Design review of a minibinder against a MOSC domain-containing protein

The target is a MOSC domain-containing protein from Bacteroidota.

Target sequence: MGKVIGIAGKEKKGTEMVVYASAKASFEHGIGDDYRGARKDDKQVSIMTIESWNRVCEELKRKIHWTKRKANIIIEGIDLENSIGDILKINDFYIEITGELIPCDAMDEVSKGLKQALTPNWRGGVFGKIISEGLIHEGDRVTLMERT

Starting binder sequence: SKEAEEAMRKFWKRLRKRVPKLSKEAQERVKELLDMIFDFVEEYKENKPPRSDLEEFLEELEKKFGDSEIGREIIEHFRKFMDRAYAKLERERQ

Predicted structure:
Amino acid sequence: MGKVIGIAGKEKKGTEMVVYASAKASFEHGIGDDYRGARKDDKQVSIMTIESWNRVCEELKRKIHWTKRKANIIIEGIDLENSIGDILKINDFYIEITGELIPCDAMDEVSKGLKQALTPNWRGGVFGKIISEGLIHEGDRVTLMERT
Amino acid sequence: SKEAEEAMRKFWKRLRKRVPKLSKEAQERVKELLDMIFDFVEEYKENKPPRSDLEEFLEELEKKFGDSEIGREIIEHFRKFMDRAYAKLERERQ
Repeated sequence: MGKVIGIAGKEKKGTEMVVYASAKASFEHGIGDDYRGARKDDKQVSIMTIESWNRVCEELKRKIHWTKRKANIIIEGIDLENSIGDILKINDFYIEITGELIPCDAMDEVSKGLKQALTPNWRGGVFGKIISEGLIHEGDRVTLMERT
Repeated sequence: SKEAEEAMRKFWKRLRKRVPKLSKEAQERVKELLDMIFDFVEEYKENKPPRSDLEEFLEELEKKFGDSEIGREIIEHFRKFMDRAYAKLERERQ
């Protein structure tokens, strides 16, 4: 059984992530007013785990806020490795996991070595696509429906 | 098998494209159906109920949601998912 640790969105290209206590999960925008979620592709929502983020920070011996990953949702207590095609239930809505969120070179601008540290074991997180609309709040329950 | 996994993924991909086009009422019925299915999957993980429990549950789903084509499609794919889970479990116990 997992839970939502944090929620964020980037409302305009080139701006900082905005942290939300709660947000809409919608077909139009994904999470909140995130500009990336409005693009209508399979990479609508980005999700990572606090466990992976903490491991990365530990290996780098640095304290980096998770919003520097630029993910929409950070969760606890769910294993996202090899999860493509699985369904996440978050509070009262559903997301299909659609792909691995591969870290890019921009991560090294945040902290030297961050891209490499995020690369193994799906530490960079996953993309998802909204199947049903709802609301998301910090502390909400997260459950993974495994395919087998 | 890989064919079954691919069919499941194609179904979910098709579903996520169809649901936004439904009326809000139909969207809520789909959400309710998914909630019931998800609850059964959690019961399966925890207690491994006998296959007869699945068949009774499927009859309940058909009664409640079988009047719509999207409801019947979701139920059919759920049956296929659970049939594979039970077949794997039964094979491992032999």

All structures and binding effects here are computed rather than measured, and they may be mistaken.

The first design makes the edit D35L in helix 2 of the binder, where D35 forms a salt bridge with target K89 and hydrogen bonds with target Y94. Think of D35L as a predicted downgrade to binding from the starting design. The variant cannot be placed on the target with confidence. Leucine has neither a charge nor a side chain that can hydrogen bond, so it probably leaves these polar partners unsatisfied. D35 stays.

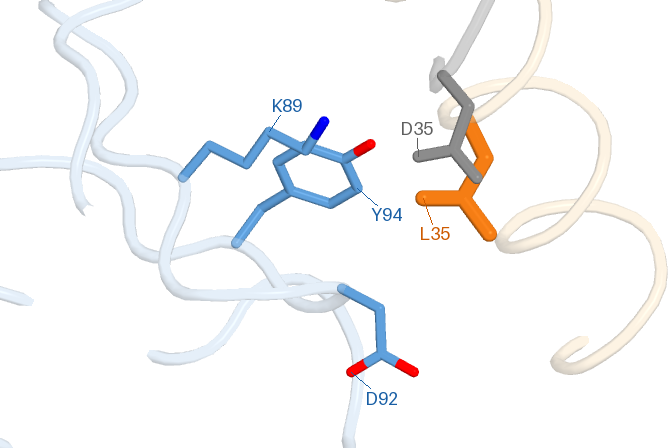
Binder edit D35L beside target K89, D92 and Y94, with the old side chain in gray, the new one in orange and target residues in blue. The close-ups each come from a single predicted structure, whose polar contacts are dashed; the text follows the consensus of the predictions, so the two can differ.

The next design combines F81K and A85L in helix 4. Binder F81 rests against target R147, while A85 has no steady contact. If you make these edits, predicted binding to the target goes up sharply. K81 lies against target M145 and hydrogen bonds to the backbone of target E146, L85 grazes target T148, and binder E5 also comes to rest on T148. A better hold on the target's C-terminal stretch may explain the gain, though neither edit can take the credit alone. Both are carried forward.

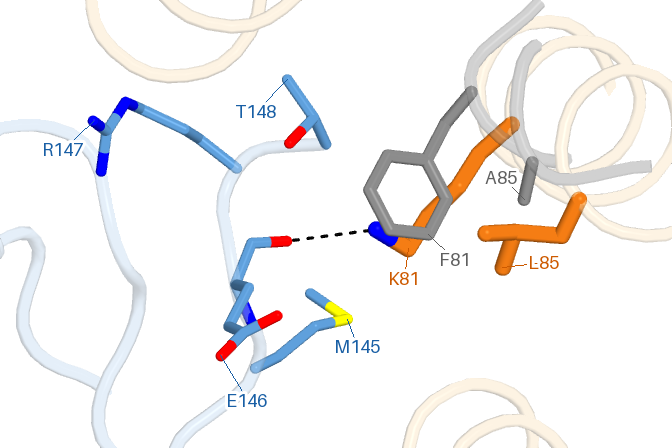
Binder edits F81K and A85L with target M145, E146, R147 and T148.

W12Y in helix 1 is then paired with D39Q in helix 2. Binder W12 sits on a hydrophobic patch made of target I87, I131 and M145, and D39 has no regular partner. Note that the pair is expected to weaken the complex greatly compared with the best design so far. No reliable bound arrangement emerges. The smaller, more polar tyrosine may cover the patch poorly, but D39Q could also contribute. Neither edit is kept.

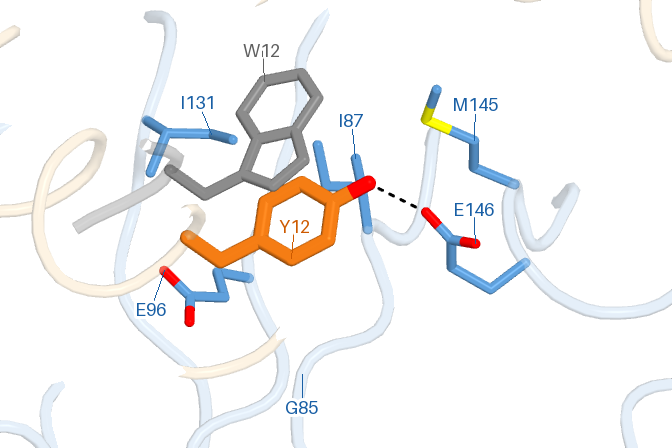
Binder edit W12Y with target G85, I87, E96, I131, M145 and E146.

Another design makes W12M alone, replacing the indole ring that lies on target I87, I131 and M145. This variant's affinity is estimated to be lower than that of the best design so far. M12 keeps target I87 and meets E96, but loses I131 and M145. Binder L15 and R16 also leave target I131, and binder E5 leaves target T148. New contacts from binder R16, Q27 and K31 to target T98, F27 and S132, respectively, do not make up the difference. The patch seems to need tryptophan's broad face as well as its hydrophobicity, and W12 is retained.

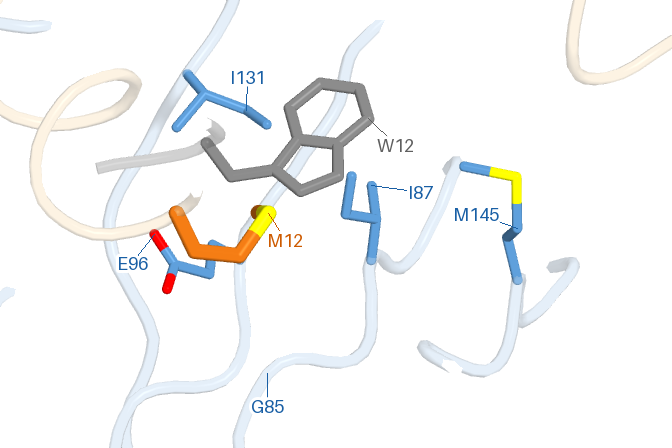
Binder edit W12M with target G85, I87, E96, I131 and M145.

K31E reverses a charge in helix 2. Binder K31 forms a salt bridge with target D92 and a hydrogen bond to the backbone of target E133. Think of K31E as a large downgrade to modelled binding, one that leaves the binder's position uncertain. Glutamate would likely repel D92 and cannot donate a hydrogen bond as lysine does. The edit is dropped.

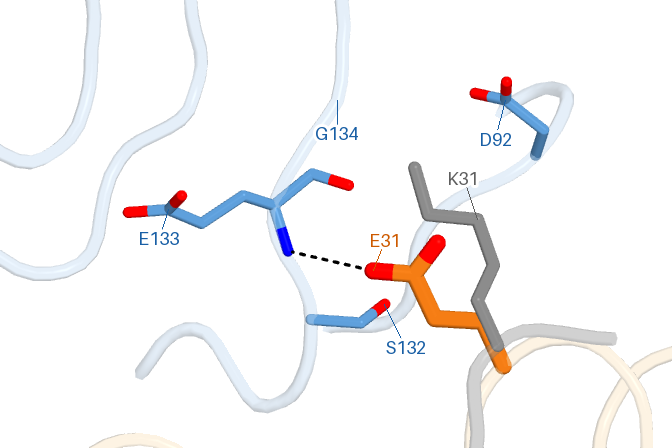
Binder edit K31E with target D92, S132, E133 and G134.

Further along helix 2, L34S comes together with F38M. Binder L34 leans on target Y94 and shares a backbone hydrogen bond with it, while F38 lies against target K89, Y94 and M145. If you make both edits, computed binding falls far below that of the best design so far. The complex is too uncertain for new contacts to be read. Serine's small polar side chain may leave the Y94 ring uncovered, although this design cannot separate the two edits. The pair is set aside.

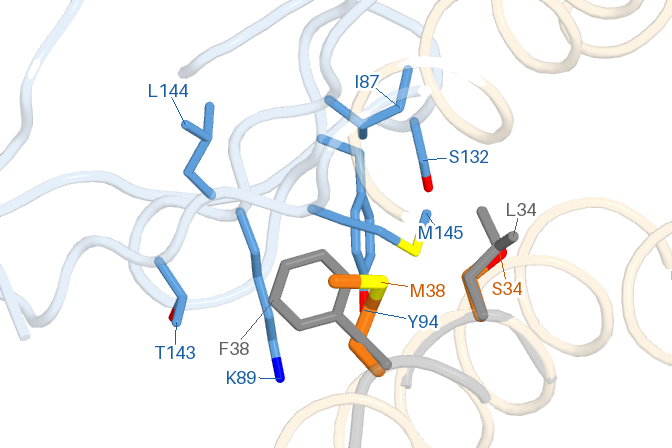
Binder edits L34S and F38M laid onto the earlier design's pose, with target residues including I87, K89, Y94 and M145.

P20L changes a helix 1 proline that touches target F27. Note that P20L is expected to weaken the complex substantially. L20 still touches F27, but binder R16 loses its salt bridges to target D42 and E96 and ends up near the like charge of target K129, hydrogen bonding to the backbone of target I130. Binder E5 also loses its salt bridge to target R147. Proline may shape this end of the helix in a way that keeps those charges aligned, and it stays.

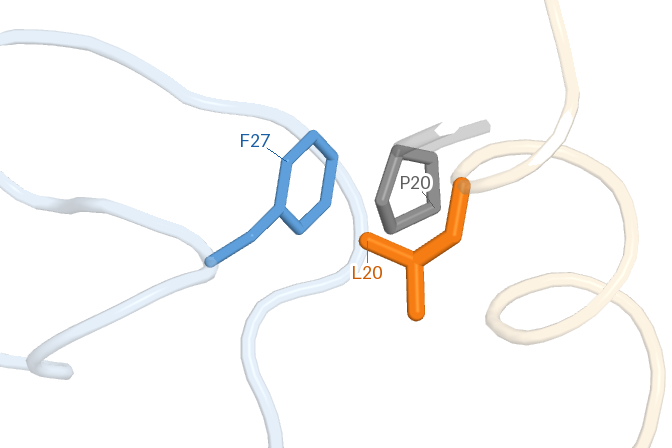
Binder edit P20L with target F27.

H77N alters a helix 4 residue that has no steady contact with the target. The H77N variant's affinity is estimated to be higher than that of the best design so far. N77 has no steady partner either, so the contacts do not explain the gain. The edit is carried forward alongside F81K and A85L.

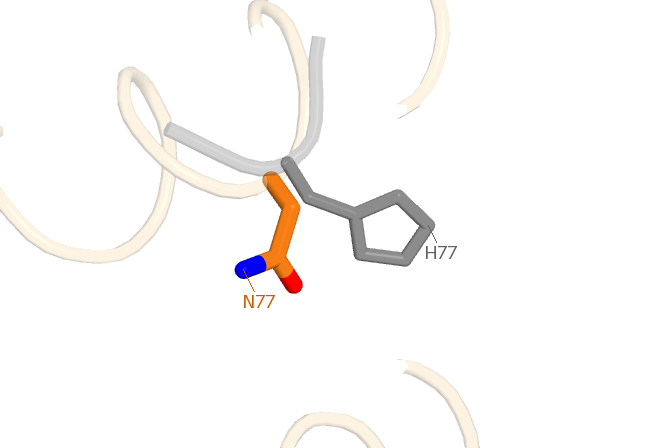
Binder edit H77N, with no target residue close enough to be drawn.

The following design joins E5D and V19I in helix 1 with F38D in helix 2. Binder E5 forms a salt bridge with target R147 and touches T148, V19 touches target F27, and F38 nestles among target I87, K89, Y94 and M145. Think of this set as a major predicted downgrade to binding. D5 keeps the salt bridge but loses T148, and I19 adds target I131. D38 pairs with the charge of K89 and still meets M145, but gives up I87 and Y94. Binder W12 also loses target M145, and binder L15 and R16 lose I131. A carboxylate in a largely hydrophobic site is a plausible cause, though no edit is isolated. None is kept.

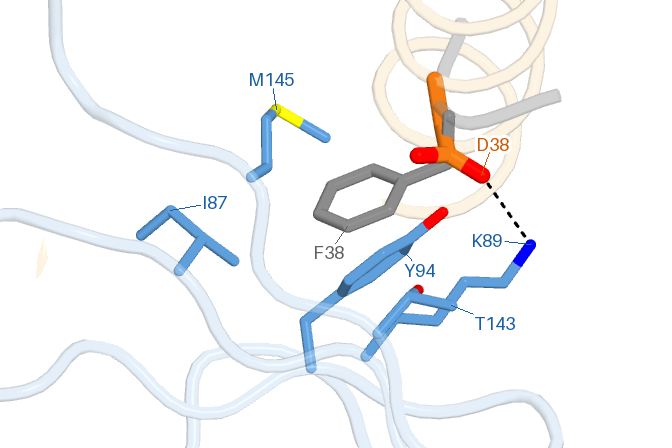
Binder edit F38D with target I87, K89, Y94, T143 and M145.

R16K and K31A change basic residues in helices 1 and 2. Binder R16 forms salt bridges with target D42 and E96 and lies along target K129 and I131, while binder K31 engages target D92 and the E133 backbone. If you make these edits, binding is predicted to drop steeply, and the variant has no dependable placement on the target. Lysine may not span the acidic pair as arginine's wide guanidinium group does, and alanine cannot reach D92. Either loss could be responsible, and both edits are discarded.

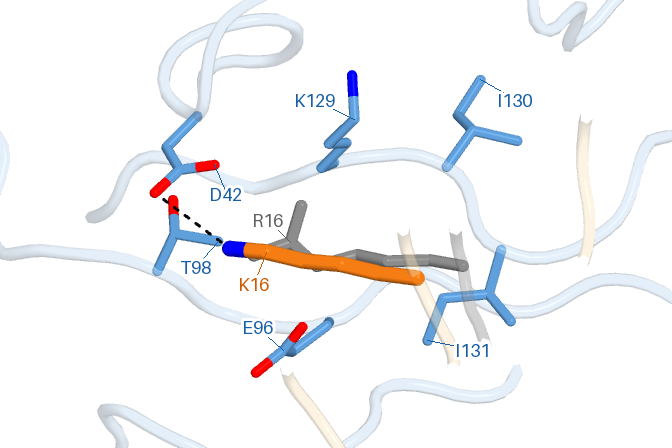
Binder edit R16K with target D42, E96, T98, K129, I130 and I131.

E5D appears again, now with W12L in the same helix. Binder E5 contacts target R147 and T148, and W12 covers target I87, I131 and M145. Note that this combination is expected to give a much weaker complex than the best design so far. D5 holds its salt bridge to R147 but leaves T148. L12 meets target G85, I87 and E96, missing I131 and M145. Binder L15 and R16 again lose I131, and binder K31 loses its hydrogen bond to target E133. The resemblance to W12M suggests that shrinking residue 12 unsettles its neighbors, though E5D may share the blame. Neither edit goes forward.

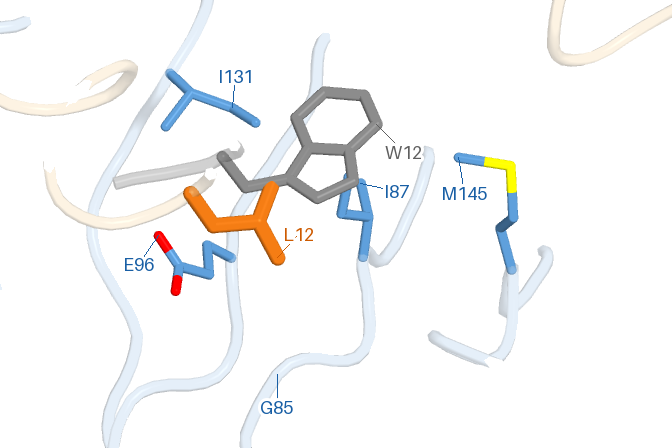
Binder edit W12L with target G85, I87, E96, I131 and M145.

M8Q, F38M and K81Y fall in helices 1, 2 and 4. Binder M8 only brushes target R147, and F38 contacts target I87, K89, Y94 and M145. Binder K81 lies on M145 and hydrogen bonds to the backbone of target E146 and T148. This variant's affinity is estimated to be higher than that of the best design so far. Q8 settles against R147, and M38 trades I87 for target T143 while keeping its other partners. Y81 rests on M145 and T148 and preserves the hydrogen bond to E146. Closer packing along the target's C-terminal stretch may be the reason, but the credit belongs to the set, and all three edits are carried forward. Since methionine is tolerated at 38 here, L34S becomes the likelier cause of the earlier loss with L34S and F38M.

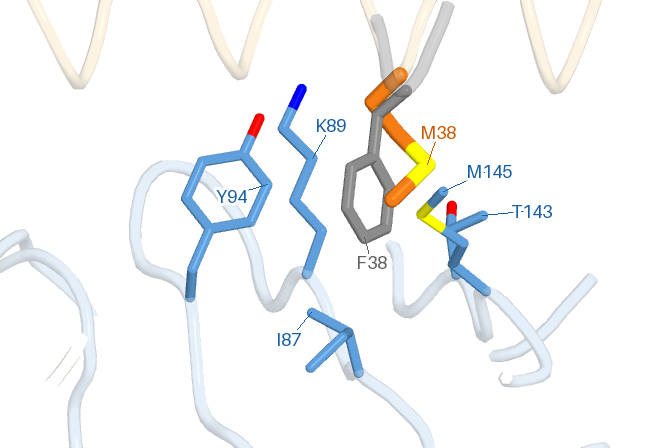
Binder edit F38M with target I87, K89, Y94, T143 and M145.

Q27I replaces a helix 2 glutamine that makes glancing contact with target F27. Think of Q27I as a large downgrade to predicted binding. I27 touches F27 just as lightly, so the contacts offer no explanation. The binder keeps Q27.

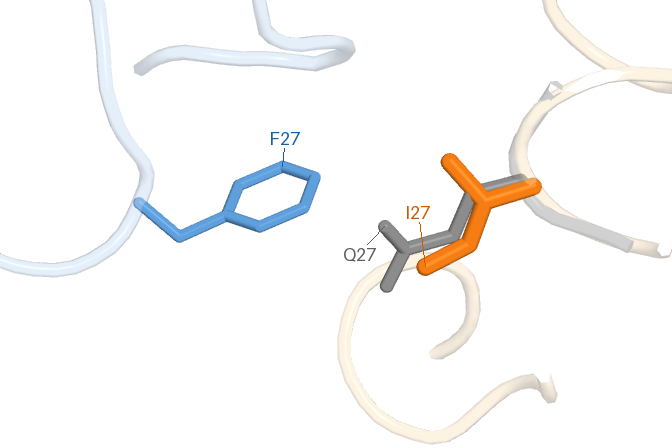
Binder edit Q27I with target F27.

E42K reverses the charge of a helix 2 residue that forms a salt bridge with target R141 and touches target T143. If you make E42K, modelled binding stays about where it is for the best design so far. K42 now sits near the like charge of R141, binder M38 loses target K89, and binder Y81 gains target R147. The salt bridge may contribute little, or the new contact may offset its loss. The edit is not adopted.

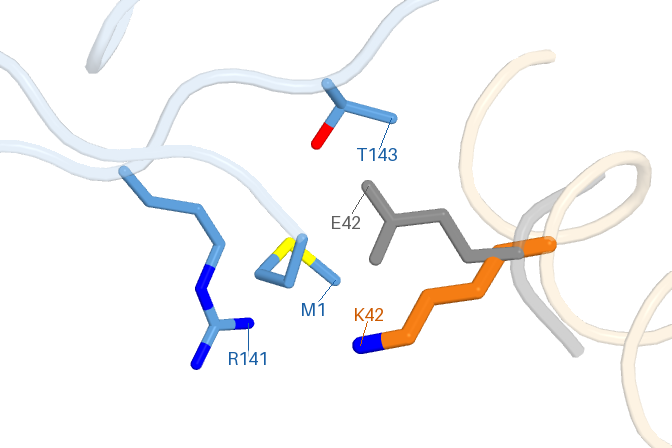
Binder edit E42K with target M1, R141 and T143.

E46K makes the same reversal a turn further along helix 2, where binder E46 has no lasting contact with the target. The E46K variant's affinity is estimated to be close to that of the best design so far. K46 also finds no steady partner, which probably explains why its charge matters little. E46 remains.

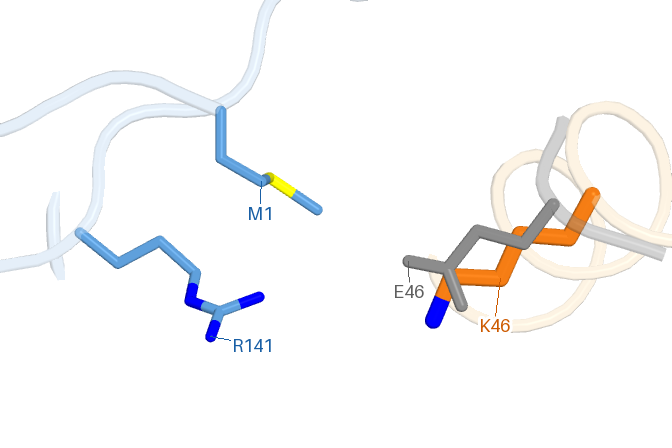
Binder edit E46K with target M1 and R141.

The best design overall carries M8Q, F38M, H77N, F81Y (by way of K81) and A85L. It is predicted to bind far better than the starting design, and its interface is modelled with confidence.

Final binder sequence: SKEAEEAQRKFWKRLRKRVPKLSKEAQERVKELLDMIMDFVEEYKENKPPRSDLEEFLEELEKKFGDSEIGREIIENFRKYMDRLYAKLERERQ

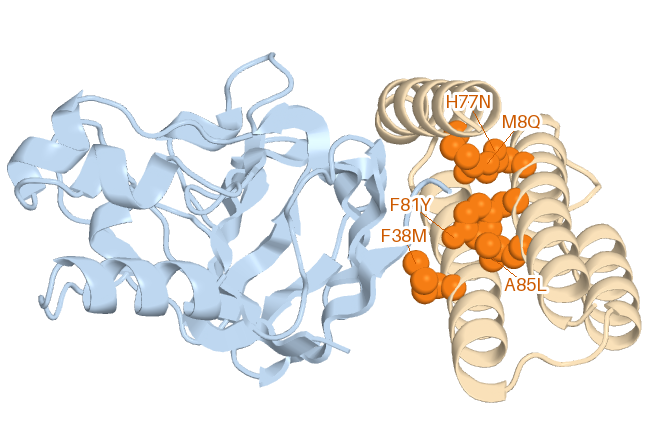
The whole final complex, with the target in pale blue, the binder in pale orange and the side chains that differ from the start as orange spheres.

For this target, the predictions favor a hydrophobic center flanked by matched charges. In the binder, the center calls for tryptophan at 12 over target I87, I131 and M145, probably leucine at 34 against target Y94, and a large nonpolar residue such as methionine or phenylalanine at 38. Around it, the favored designs keep lysine at 31 for target D92, aspartate at 35 for target K89 and Y94, and arginine at 16 for target D42 and E96. They also hold the target's C-terminal stretch with glutamate at 5 and a residue at 81, tyrosine or lysine, that can both pack and hydrogen bond. The evidence for positions 5, 16, 34, 38 and 81 comes only from combined edits.

The predictions also favor binder P20, Q27 and N77, although their direct contacts do not show why, and they tolerate glutamate or lysine at 42 or 46. They argue against shrinking residue 12, reversing the charge at 31 or making 35 hydrophobic, and less certainly against a small polar residue at 34 or an acid at 38.